Interviewer: The target is Inhibitor of toxin/antitoxin system, with this sequence: MSQVAETIRLSDTADQWNRRVHINVRSGKATMVYRWKDSKSSKNHTQRMTLTDEQAFRLVNALTKAAVTAIHEAGRVNEAMAILDKIDS

The starting minibinder is: SLKDIPDNAEKVIDAAKKKESFKKLSKESQEKLVKNSRKLLKKFGYRGLYDLHAGDDEKIKAEIAMSMSPKQLFYAHALLPVLQ

Predicted structure:
Amino acid sequence: MSQVAETIRLSDTADQWNRRVHINVRSGKATMVYRWKDSKSSKNHTQRMTLTDEQAFRLVNALTKAAVTAIHEAGRVNEAMAILDKIDS
Amino acid sequence: SLKDIPDNAEKVIDAAKKKESFKKLSKESQEKLVKNSRKLLKKFGYRGLYDLHAGDDEKIKAEIAMSMSPKQLFYAHALLPVLQ
Repeated sequence: MSQVAETIRLSDTADQWNRRVHINVRSGKATMVYRWKDSKSSKNHTQRMTLTDEQAFRLVNALTKAAVTAIHEAGRVNEAMAILDKIDS
Repeated sequence: SLKDIPDNAEKVIDAAKKKESFKKLSKESQEKLVKNSRKLLKKFGYRGLYDLHAGDDEKIKAEIAMSMSPKQLFYAHALLPVLQ
């Protein structure tokens, strides 16, 4: 059984509460599921994106580039490098 | 399909060391960036890292990213902006 099932919880916005992204594998493809609850009703929303292998690795590359850029702009490069050394083992 | 040229890697690293964005890093982070960049340049070449970071071919970007660990991806995207 696959163990790829991760949830990333996001901060609320004015309109979207209980925001989260699920990453899993469905029908042999990486899948991202964005879910939230309306701030003013009981309705829940789901948006699902199924990715080919190429699209999944393009997304990983693009997200990493954005995250590293944000880390540079925030002046947190030294901290990020220290964390990466712990992961290397 | 031939060996990467070590001189190309060292020229890239020397160019990075001259940049203000590199000089602003702590000494420890400078050493980590140099060490990890050298490994990446030896394995992928400057062209490979450029293609990953700034190239126009999304399939090639995906193929290169697929062969990298998260740590390798981090350093690839940390090195290239320093050179710009």

All structures and binding outcomes here are computed predictions, not laboratory measurements.

The first mutant is Ser29→Leu, in the binder's helix 3, where serine hydrogen-bonds to the target's Asn78. What happens?

Designer: The predicted effect is negative, so the starting design remains the running best. Leucine touches the target's Val77, Asn78 and Met81 but gives up the hydrogen bond, and binder Lys71 loses its salt bridge to target Asp88. The added nonpolar contact probably cannot repay those losses.

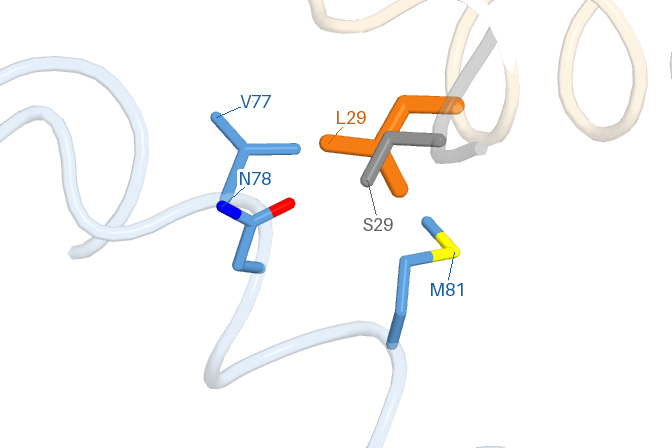
Ser29→Leu, with the old side chain gray, the new one orange, and target Val77, Asn78 and Met81 blue. These views use one predicted model apiece and draw its polar contacts as dashes; the text counts only contacts that most of the models share.

Interviewer: In helix 5, binder Met66 rests against the target's Phe57. What about Met66→Tyr?

Designer: It comes out behind in the prediction and is dropped. Tyrosine still meets Phe57, so the contacts don't explain the loss. A rigid ring may fit less easily here than a flexible chain.

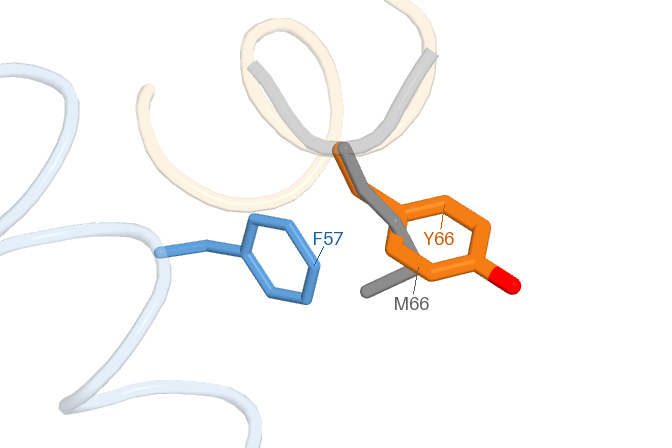
Met66→Tyr beside target Phe57.

Interviewer: His53, in binder helix 4, lies against target Lys65 and makes a backbone hydrogen bond with it. How does His53→Glu fare?

Designer: It is a large predicted loss, so histidine stays. The binder can no longer be placed reliably on the target. Glutamate near lysine looks attractive, but the fit of the histidine ring may matter more than an opposite charge.

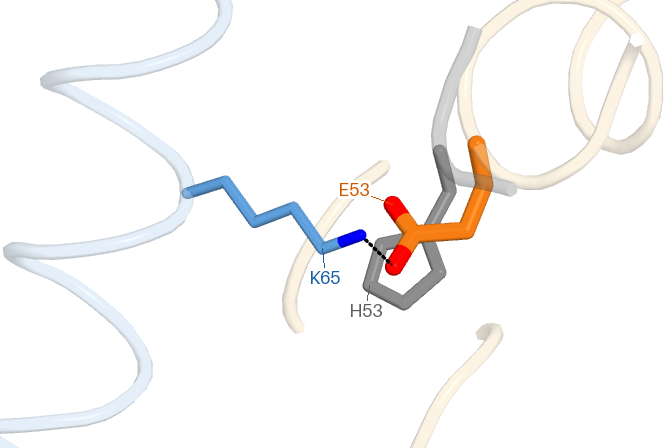
His53→Glu beside target Lys65.

Interviewer: The next mutant combines Lys19→Ser and Ser69→Thr in loops with Ile60→Lys and Met66→Lys in helix 5. Of the old residues, only Met66 has a steady target partner, Phe57. What is the result?

Designer: The predicted effect is positive, and all four changes enter the running best. Lys66 keeps the Phe57 contact, plausibly through its flexible hydrocarbon stem, while the others still lack steady partners. No single change can take the credit.

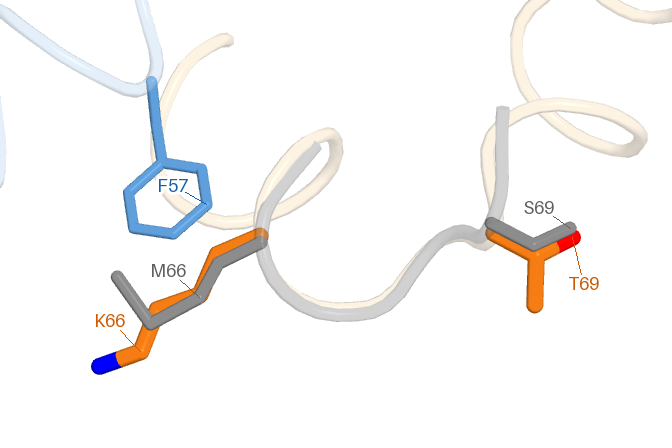
Met66→Lys and Ser69→Thr, with target Phe57.

Interviewer: And Lys39→Arg, at a helix 3 position with no lasting target contact?

Designer: It is predicted to be harmless, but brings no gain and isn't kept. Arginine preserves the charge and also stays off the target, which probably explains the tie.

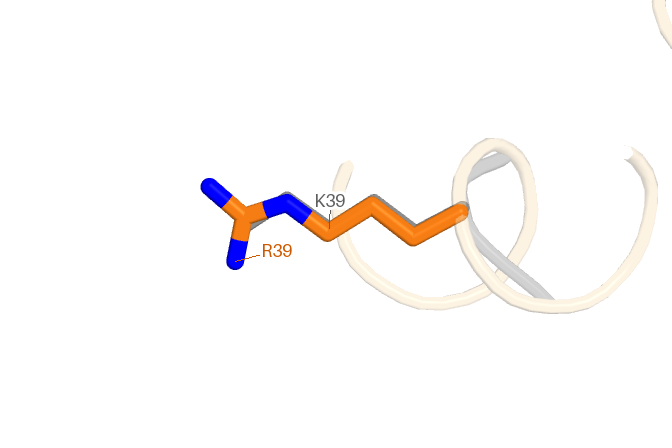
Lys39→Arg, with no target residue near enough to show.

Interviewer: Take Leu25→Asn, Lys61→Thr, Lys66→Phe and Lys71→His together. Loop residue Leu25 touches target Val77. In helix 5, Lys61 grazes target Asn61 and Lys66 meets Phe57. Lys71, in helix 6, forms salt bridges with target Asp85 and Asp88.

Designer: That mutant comes out far behind in the prediction and is discarded. Its placement is too uncertain to read contacts from. Removing both a nonpolar contact and a positive charge facing acidic residues could be costly, but the changes can't be judged separately.

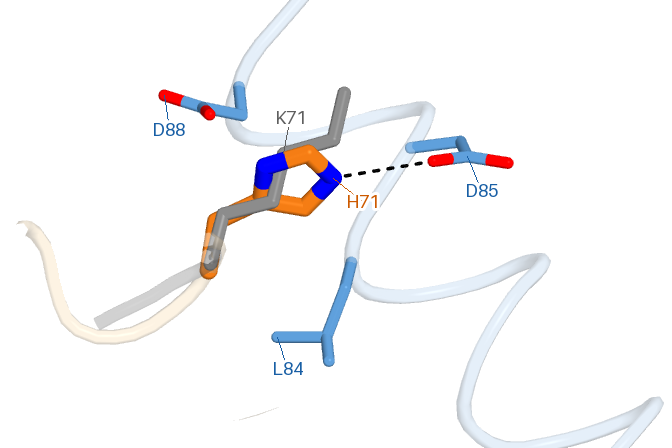
Lys71→His near target Leu84, Asp85 and Asp88.

Interviewer: Another combination is Ser21→Asn in helix 2, Ala62→Asp and Ala65→Ser in helix 5, and Pro70→Asp in helix 6. Ser21 brushes target His72, Ala62 touches target Glu54 and Phe57, Ala65 meets target Asn61, and Pro70 has no steady partner. How does it do?

Designer: The predicted effect is strongly negative, and none is carried forward. No dependable bound arrangement emerges. Asp62 would put negative charge beside the target's Glu54 and nonpolar Phe57, making it a suspect, though nothing isolates it.

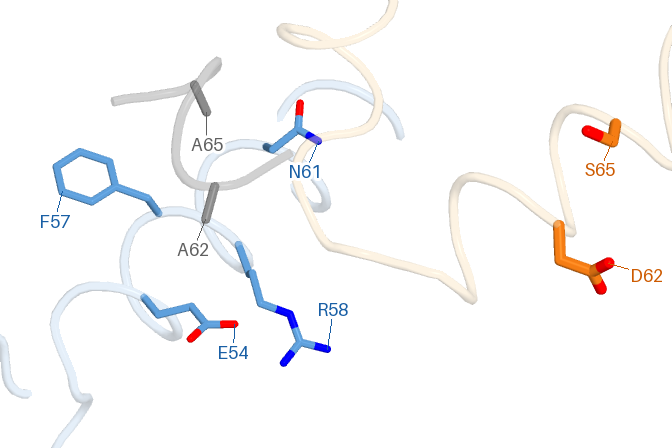
Ala62→Asp and Ala65→Ser, overlaid on the earlier design's pose, with target Glu54, Phe57, Arg58 and Asn61.

Interviewer: What if that alanine beside target Asn61 changes alone, as Ala65→Leu?

Designer: That is predicted to be harmful, so alanine remains. Leucine reaches target Phe57 as well as Asn61, but binder Lys59 and Ala62 both lose touch with target Glu54. The extra bulk may lever part of helix 5 away.

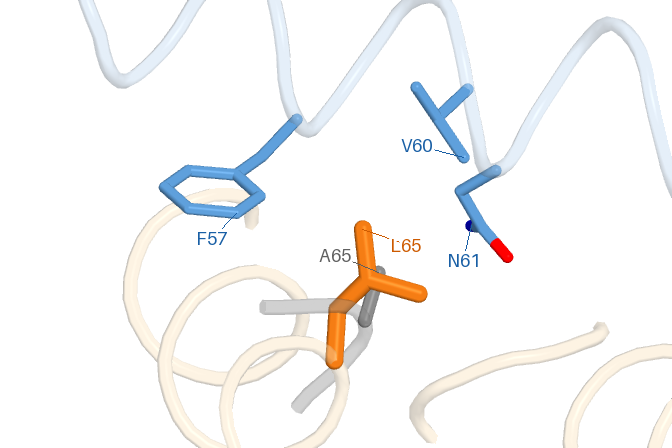
Ala65→Leu with target Phe57, Val60 and Asn61.

Interviewer: His77, in binder helix 6, hydrogen-bonds to the target's Asn61 and sits against its Thr64, Lys65 and Val68. What does His77→Asn do?

Designer: It gives a predicted loss and is set aside. Asparagine keeps the hydrogen bond and the Lys65 contact but misses Thr64 and Val68, and contacts along binder helix 5 shift. Histidine's ring seems to supply packing that the smaller amide cannot.

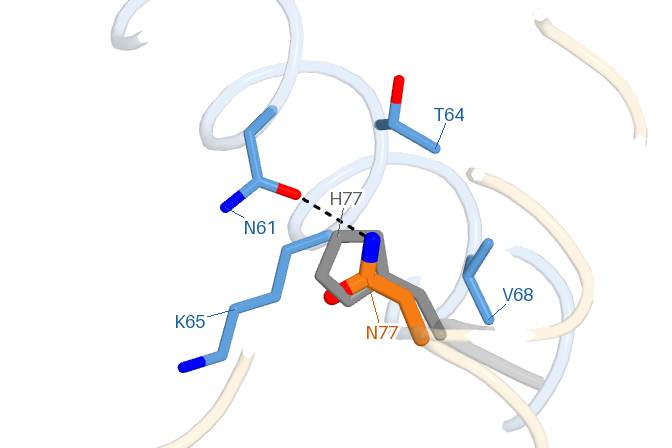
His77→Asn among target Asn61, Thr64, Lys65 and Val68.

Interviewer: Binder Leu33, in helix 3, leans on target Met81. How about Leu33→Glu?

Designer: This comes out behind in the prediction, so leucine stays. Glutamate leaves Met81 and only skims target His72. Binder Ser26 also loses its backbone hydrogen bond to target Asn78, and binder Ala62 its contact with target Phe57. A charged group probably suits the greasy methionine poorly.

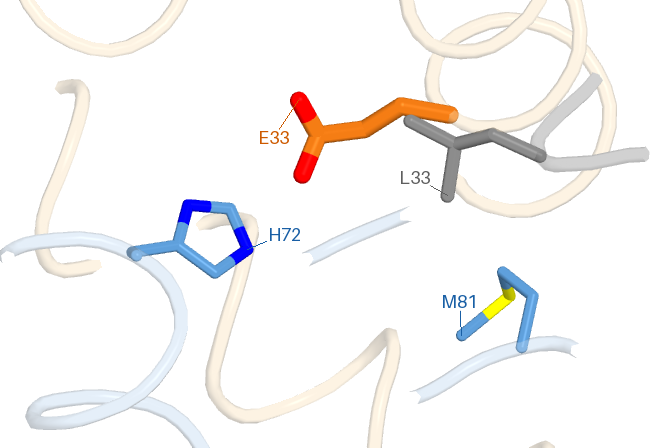
Leu33→Glu with target His72 and Met81.

Interviewer: Now consider Leu52→Gln and His53→Tyr in helix 4, with His77→Gln and Val82→His in helix 6. Leu52 and His53 make backbone hydrogen bonds to target Asn61 and Lys65, respectively. His77 touches that same patch, and Val82 lightly meets target His72.

Designer: Together they are predicted to be very harmful, leaving the running best unchanged. The binder's position becomes uncertain. Altering several residues around Asn61 and Lys65 may disrupt a central anchor, but the blame can't be divided.

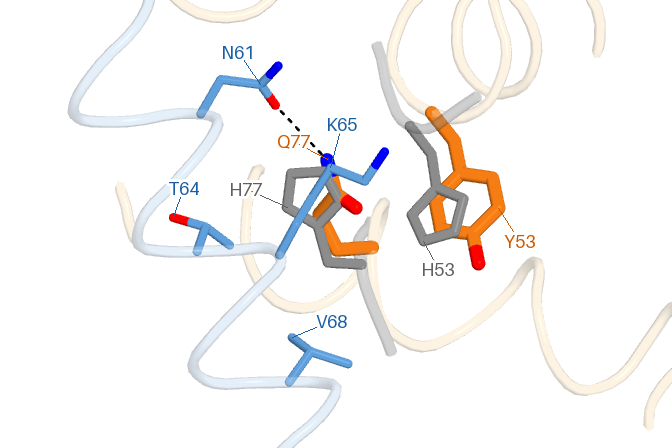
His77→Gln and His53→Tyr, with target Asn61, Thr64, Lys65 and Val68.

Interviewer: Pro81, in binder helix 6, makes no consistent target contact. What follows from Pro81→Val?

Designer: A predicted gain, and it joins the running best. Valine rests against target His72, which also gains a hydrogen bond with binder Ser21. Those contacts probably help, and replacing proline, which lacks a backbone amide hydrogen, may steady the helix.

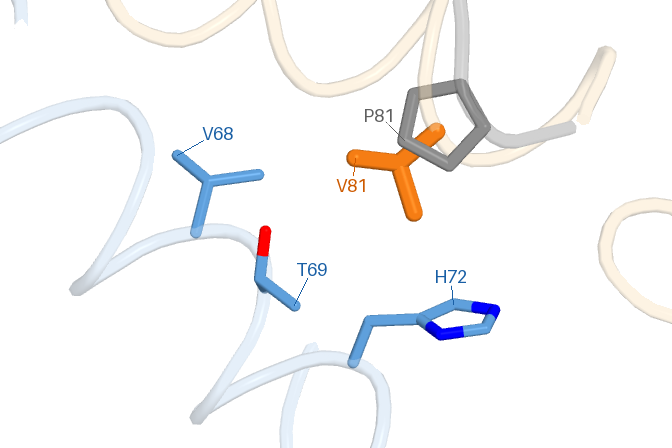
Pro81→Val near target Val68, Thr69 and His72.

Interviewer: Glu63, in binder helix 5, has no regular target partner. What about Glu63→Lys?

Designer: The predicted effect is neutral, and glutamate is retained. Lysine finds no partner either, so the charge reversal probably lies too far from the target to matter.

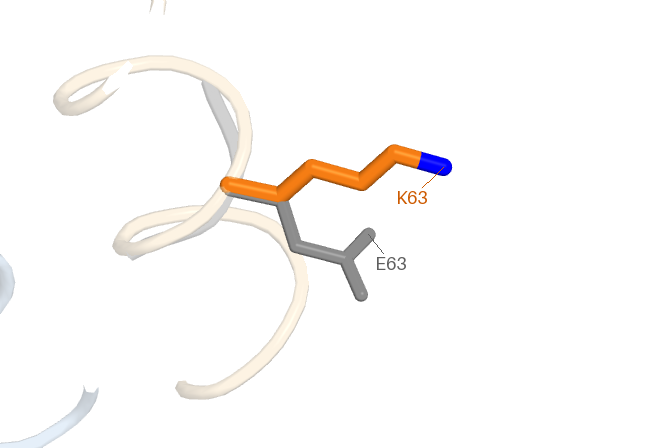
Glu63→Lys, with no target residue close enough to draw.

Interviewer: Binder Phe74, in helix 6, nestles among the target's Val68, Ala80, Met81 and Leu84. How does Phe74→Leu compare?

Designer: It falls behind in the prediction and isn't adopted. Leucine keeps Leu84 and picks up target Thr64, but loses the rest of that patch, while binder Ala62 leaves target Phe57. Binder Tyr75 and Val81 newly reach target Leu84 and Val68, respectively, apparently without making up for the broad ring.

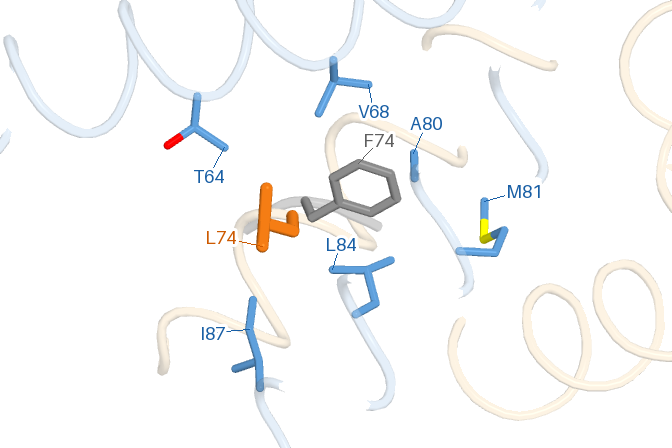
Phe74→Leu among target Thr64, Val68, Ala80, Met81, Leu84 and Ile87.

Interviewer: One helical turn along, binder Ala78 just grazes target Val68. What does Ala78→Leu bring?

Designer: It is predicted to be helpful and becomes part of the running best. Leucine contacts target Val68 and Val77, while binder Lys71 and Tyr75 gain contact with target Leu84. It likely fills nonpolar space that alanine leaves empty.

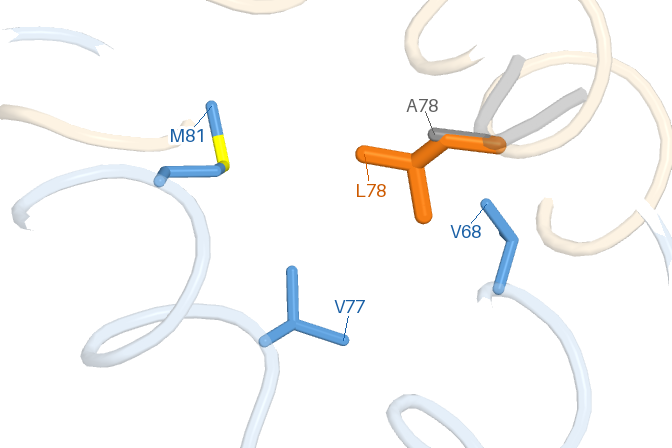
Ala78→Leu with target Val68, Val77 and Met81.

Interviewer: Glu58, in binder helix 5, forms a salt bridge with target Arg58. And with Glu58→Asp?

Designer: The two come out level in the prediction, so Glu58 stays. Aspartate keeps the salt bridge, suggesting that the flexible arginine accommodates either length.

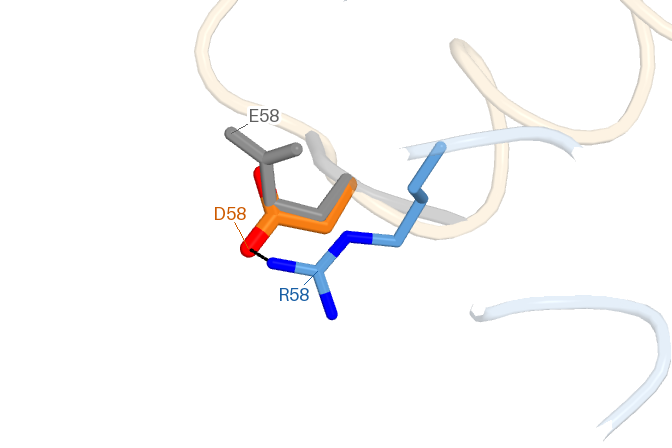
Glu58→Asp beside target Arg58.

Interviewer: Which design is best overall?

Designer: The one carrying Lys19→Ser, Ile60→Lys, Met66→Lys, Ser69→Thr, Ala78→Leu and Pro81→Val. It comes out far ahead of the start in the prediction, with a confidently modelled interface. Its sequence is: SLKDIPDNAEKVIDAAKKSESFKKLSKESQEKLVKNSRKLLKKFGYRGLYDLHAGDDEKKKAEIAKSMTPKQLFYAHLLLVVLQ

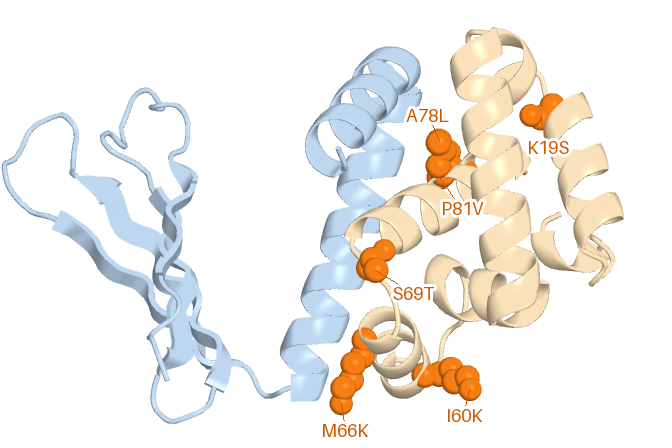
The final complex, with the target pale blue, the binder pale orange, and side chains that differ from the start as orange spheres.

Interviewer: What does this target want from a binder?

Designer: The predictions favor nonpolar coverage of the target's Val68, Val77, Ala80, Met81 and Leu84, using a broad ring at binder position 74 and leucines at 78 and 33. Valine at 81 extends the interface to target His72.

They also favor keeping the binder's polar anchors: His77 and the backbone hydrogen bonds of Leu52 and His53 around target Asn61 and Lys65, and Ser29 at target Asn78. The best design pairs charges too, with binder Lys32 and Lys71 facing target Asp85 and Asp88, and an acid at 58 facing target Arg58.

Along binder helix 5, they favor small residues at 62 and 65 and a flexible chain at 66, though the evidence for 62 comes only from a combined mutant. They argue against acids at 33 or 53, smaller replacements for the rings at 74 and 77, and added bulk that costs existing contacts.